# Mutations in a minibinder against a Poeciliinae interleukin

The target was an interleukin from Poeciliinae: MEHFMRIGFWIFTLSVTLSDCHPVSDCRQPNHISDYNFVFMRNLTCEEDGTFYTPESVDEKCYKSALECIYKELEGTAQKECHDPDDRIQQGLEALKFKIKKMTDNTAPPNPSACACEAWPQMSFTKFLEKYESLLEKENAAKAASCR

The starting binder was: NLEELINAEMVMIEFRYKGGVKAFIVVDLEKLKLYVDAPGITKEDREEIQKIVEEKKLSKKEAIEYALEIAKKLKEEMGIEEGYIIIRSVEEQ

All structures and binding effects described here came from computation, and none was measured.

1. The first candidate changed binder Ala38 to Leu, in a loop where the alanine's backbone hydrogen-bonded to target Arg88. Its predicted classification was strongly affinity-reducing, so the starting binder remained the parent, the best design so far. No reliable bound arrangement emerged, perhaps because the loop had no room for a larger side chain.

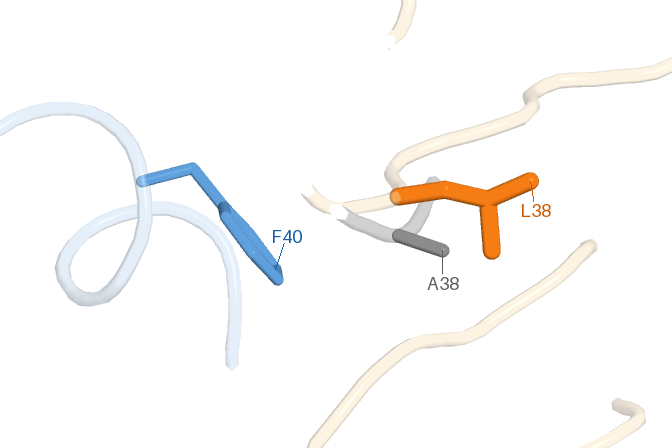
Ala38 to Leu is shown near target Phe40, with the old side chain in gray, the new one in orange and the target in blue. Here and below, any dashes link polar atoms that lie close in one sampled model; some don't hold up in repeat predictions, and the text doesn't count them.

2. Next came Ile64 to Tyr in binder helix 3, where isoleucine rested against target Leu18. According to the structural model, binding was essentially unaffected, and the parent was kept. Tyrosine found no lasting partner, and binder Leu2 also lost touch with Leu18, suggesting that this patch contributed little.

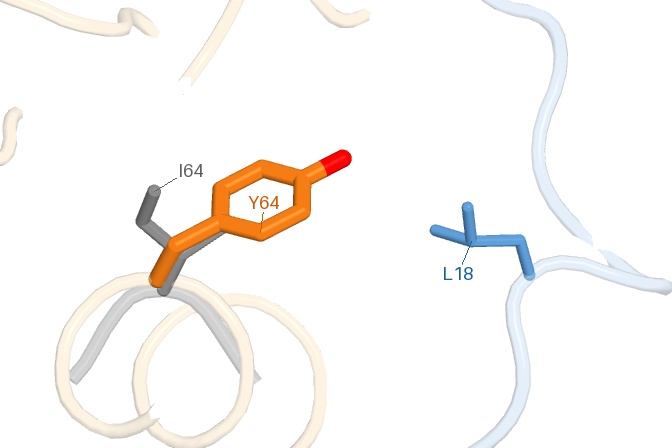
Ile64 to Tyr is shown beside target Leu18.

3. Gly20 to Arg added a side chain on binder strand 2, where glycine had no consistent contact with the target. Binding-wise, the candidate was predicted to be about unchanged, and it was set aside. Arginine also failed to engage the target, which probably explained the lack of effect.

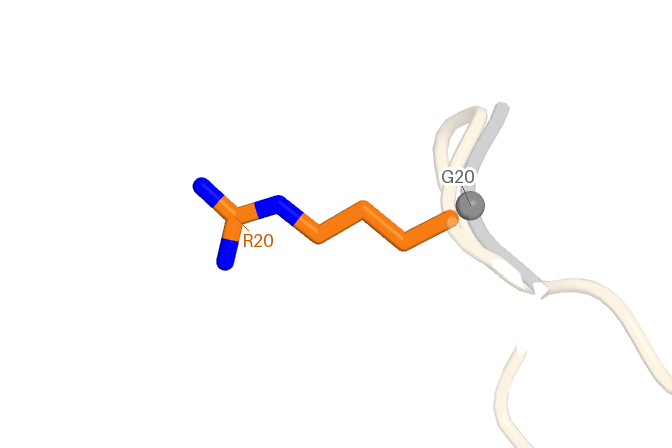
Gly20 to Arg is shown with no target residue close enough to draw.

4. Tyr66 to Ser altered a residue in binder helix 3 that lay against target Trp10 and Phe12 and hydrogen-bonded to the Trp10 backbone. Predicted binding deteriorated sharply, and the parent stayed. The model could not place this binder with confidence. Serine retained a hydroxyl, but was probably too short to reach that backbone or replace the aromatic packing.

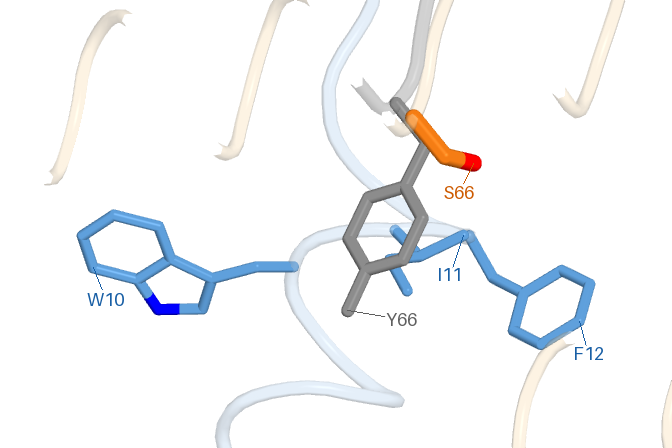
Tyr66 to Ser is shown with target Trp10, Ile11 and Phe12.

5. Binder Arg88 to Glu reversed a charge on strand 4, where arginine hydrogen-bonded to the backbone of target Pro30. Next to the parent, this candidate was predicted to bind far better, and it became the new parent. The binder shifted, bringing its Glu88 against target Val24 and Phe98. Binder Glu9 gained a salt bridge to target Lys101, and binder Met10 met target Lys97, while some packing on target Tyr36 disappeared. A negative charge plausibly suited this lysine-rich target helix, although the benefit may have come through the repositioning as a whole.

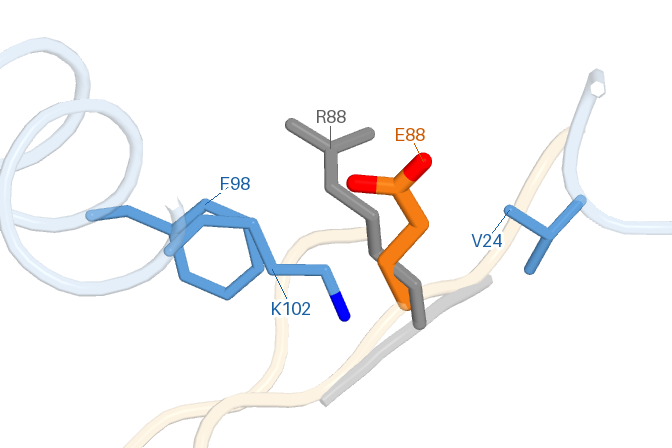
Binder Arg88 to Glu is shown with target Val24, Phe98 and Lys102, with the old binder superimposed on the new pose.

6. Phe24 to Trp enlarged a ring on binder strand 2 that touched target Tyr36, Gln91 and Ala95. The computed classification was affinity-reducing, and the mutation was dropped. Tryptophan kept Gln91 and Ala95 but traded Tyr36 for target Gly92, while binder Glu88 lost target Val24. The bulkier ring may have fitted this space less well.

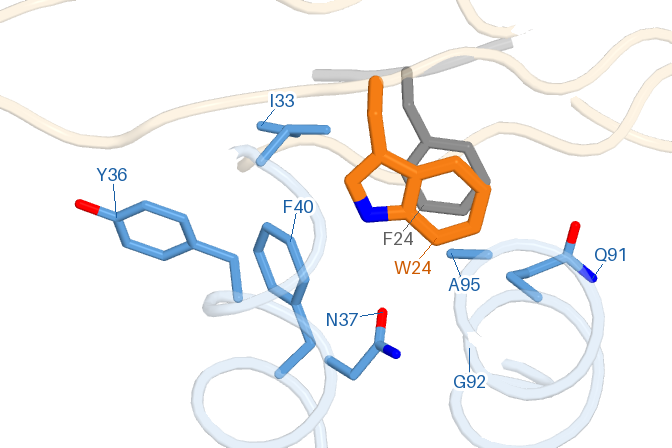
Phe24 to Trp is shown among target residues including Tyr36, Gln91, Gly92 and Ala95.

7. Val90 to Trp replaced a residue on binder strand 4 that sat against target Phe98 and Lys101. According to the structural model, binding decreased greatly, so valine stayed. Tryptophan touched target His32, Ile33 and Phe98 in a shifted complex, and binder Glu9 lost its packing against Lys101. The large ring probably pushed the binder out of a more favorable position.

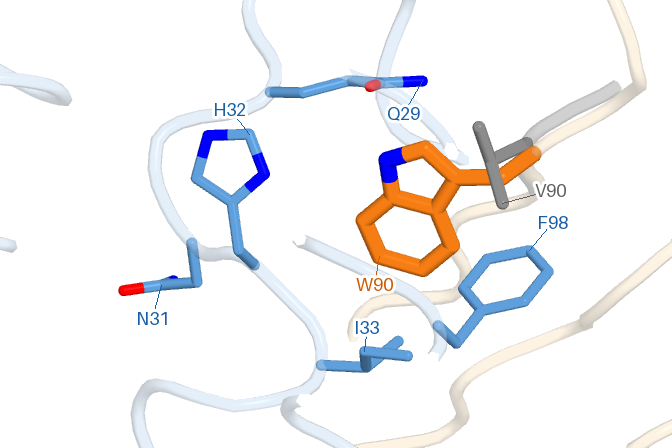
Val90 to Trp is shown near target His32, Ile33 and Phe98, with the old binder overlaid on the new pose.

8. Arg46 to His changed binder helix 2, where arginine hydrogen-bonded to the target's Asp86 backbone, touched its Gln91 and lay near its like-charged Arg88. Binding-wise, the candidate was predicted to be impaired, and it was not kept. The binder moved, yet histidine preserved both the hydrogen bond and the Gln91 packing, so the contacts did not explain the decline.

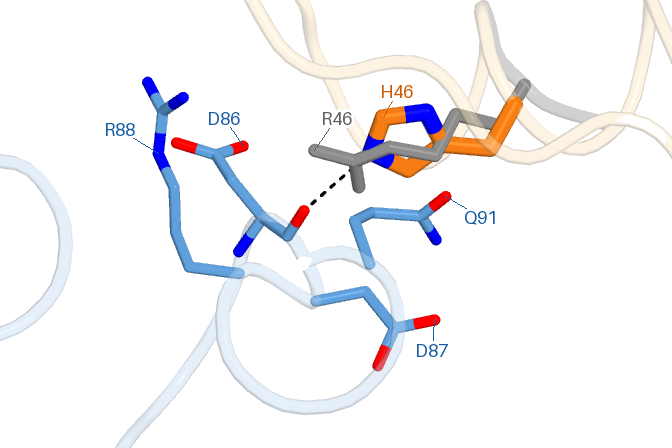
Arg46 to His is shown with target Asp86, Asp87, Arg88 and Gln91.

9. Val26 to Arg put a charge on binder strand 2, where valine touched target Glu94 and Ala95. Modelled binding remained comparable, and the parent stood. Arginine touched only Ala95 and formed no salt bridge with Glu94. As the binder shifted, its Glu9 exchanged a salt bridge with target Lys101 for one with Lys102, so gains and losses may have balanced.

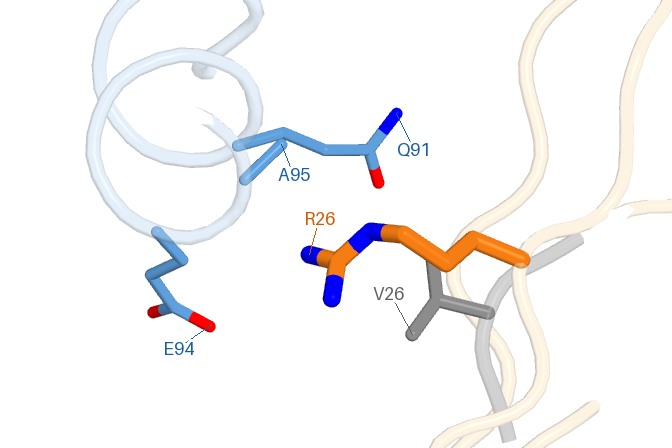
Val26 to Arg is shown with target Gln91, Glu94 and Ala95.

10. Ile85 to Pro altered binder strand 4 at a backbone-to-backbone hydrogen bond with target His22. Next to the parent, the candidate was predicted to bind about equally well, and it was not adopted. Proline kept that bond and added packing against target Cys21. Binder Ile87 gained a backbone bond to His22, while binder Tyr84 lost its hydrogen bond to target Gln29. Proline lacks an amide hydrogen, so it was probably tolerated because this position bonded through its carbonyl.

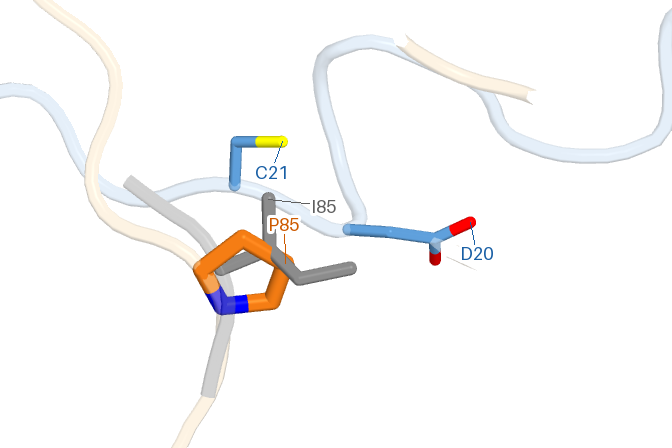
Ile85 to Pro is shown beside target Asp20 and Cys21.

11. Glu9 to Ala changed a residue on binder strand 1 that lay against target Lys101 and formed a salt bridge with it. The predicted classification was strongly affinity-reducing, and glutamate was retained. Alanine made no stable contact, the binder shifted, and its Met10 lost target Lys97 and Lys101. The charge pair probably helped hold this strand against the target helix.

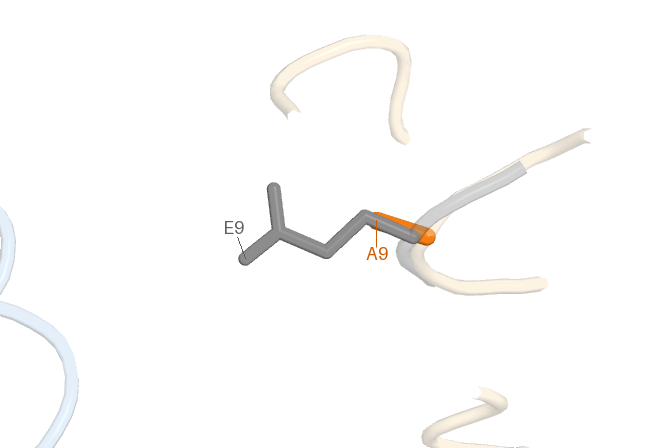
Glu9 to Ala is shown with the old binder overlaid on the new pose and no target residue near enough to draw.

12. Arg46 to Leu revisited the binder helix 2 residue that bonded to the target's Asp86 backbone and touched its Gln91. According to the structural model, binding fell steeply, and the parent was kept. Leucine only grazed those residues, and the repositioned binder lost backbone hydrogen bonds from its Val36 to target Gln91 and from its Ser89 to target Lys102. Taken with histidine's milder decline, this suggested that hydrogen bonding mattered here, and perhaps arginine's length or charge as well.

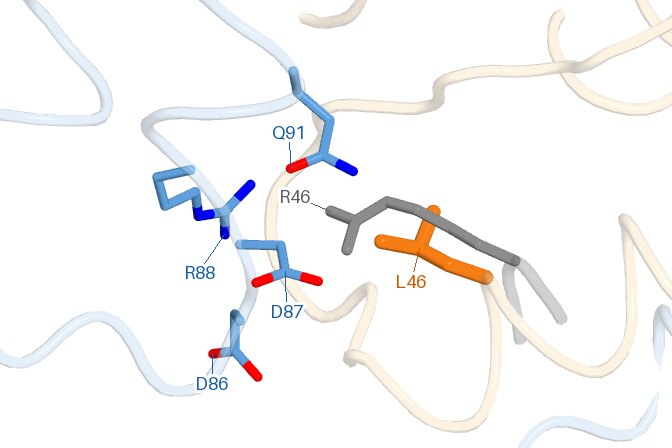
Arg46 to Leu is shown with target Asp86, Asp87, Arg88 and Gln91.

13. Gly20 to Arg was tried on the parent carrying Glu88, where this strand 2 glycine still had no regular target partner. Binding-wise, the candidate was predicted to be improved, and it became the parent. Arginine now lay against target His32 and Asp35, forming a salt bridge with the latter, and binder Asp37 gained a hydrogen bond to target Asn37. The same mutation had been neutral in candidate 3, so the shift accompanying Glu88 had probably brought these partners within reach.

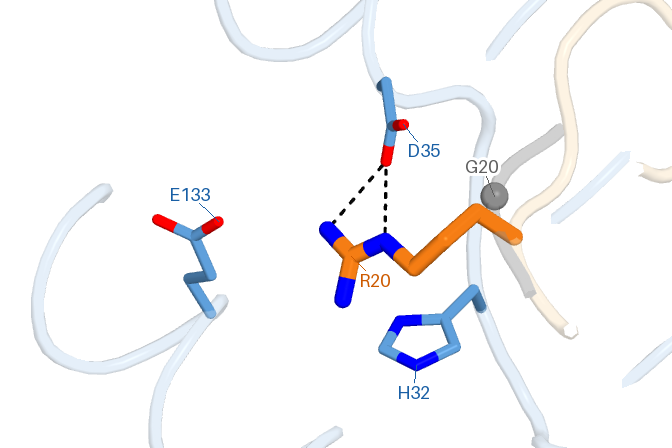
Gly20 to Arg is shown with target His32, Asp35 and Glu133.

14. Met10 to Ile changed a residue on binder strand 1 that spanned target Lys97, Phe98 and Lys101. Computed binding deteriorated greatly, and methionine stayed. Isoleucine kept only Phe98, and the binder adopted a different orientation. Both side chains are hydrophobic, but the shorter, branched one apparently could not match methionine's flexible reach.

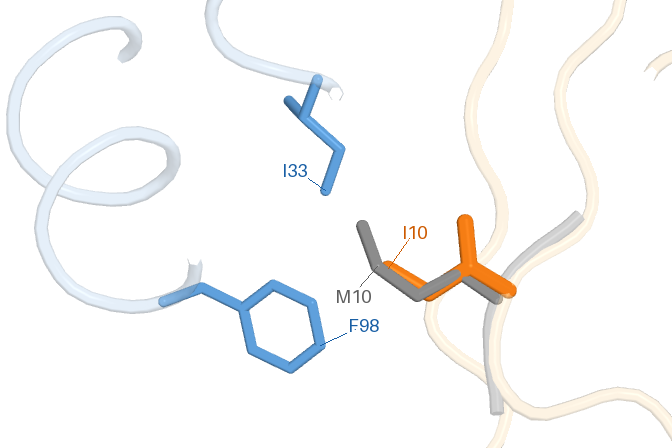
Met10 to Ile is shown near target Ile33 and Phe98, with the old binder superimposed on the new pose.

15. Arg20 to His replaced the binder strand 2 residue that touched target His32 and paired with target Asp35. Next to the parent, this candidate was predicted to bind far worse, and it was rejected. Histidine held no lasting contact, and as the binder shifted, its Met10 lost target Lys97 and Lys101. Being shorter and mostly uncharged, histidine probably could not sustain the salt bridge, though that alone did not explain so large a drop where glycine had been tolerated.

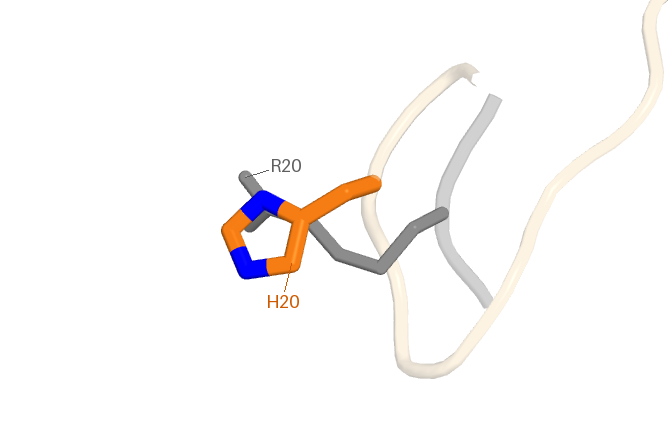
Arg20 to His is shown with the old binder overlaid on the new pose and no target residue within drawing range.

The best design overall carried Arg88 to Glu and Gly20 to Arg, and was predicted to bind far better than the starting binder, with a confidently modelled interface. Its sequence was: NLEELINAEMVMIEFRYKGRVKAFIVVDLEKLKLYVDAPGITKEDREEIQKIVEEKKLSKKEAIEYALEIAKKLKEEMGIEEGYIIIESVEEQ

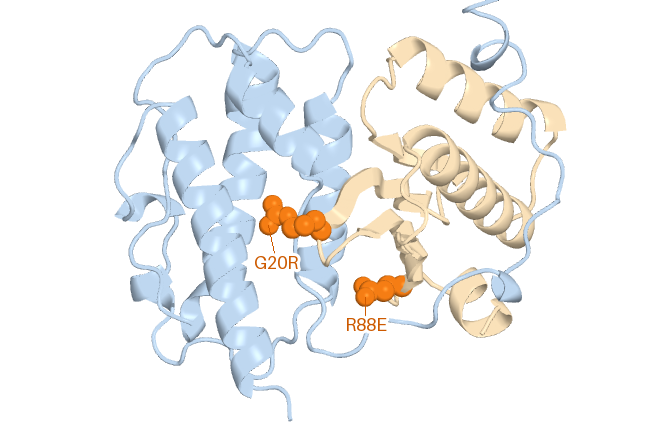
The whole final complex is shown with the target in pale blue, the binder in pale orange and the side chains that differ from the start as orange spheres.

Along the target helix bearing Lys97, Phe98 and Lys101, the predictions favored a binder with glutamates at positions 9 and 88, a flexible methionine at 10 and a compact valine at 90. They also favored arginine at binder position 20 to pair with target Asp35, once Glu88 was present. Elsewhere they preferred the binder's aromatic Tyr66 against target Trp10 and Phe12, its long, hydrogen-bonding Arg46 at the target Asp86 backbone, and its Phe24 against target Gln91 and Ala95.

The mutations tried at binder positions 26, 64 and 85 made little computed difference. The predictions argued against extra bulk at binder positions 24, 38 and 90, and against shorter side chains at 9, 10, 20, 46 and 66.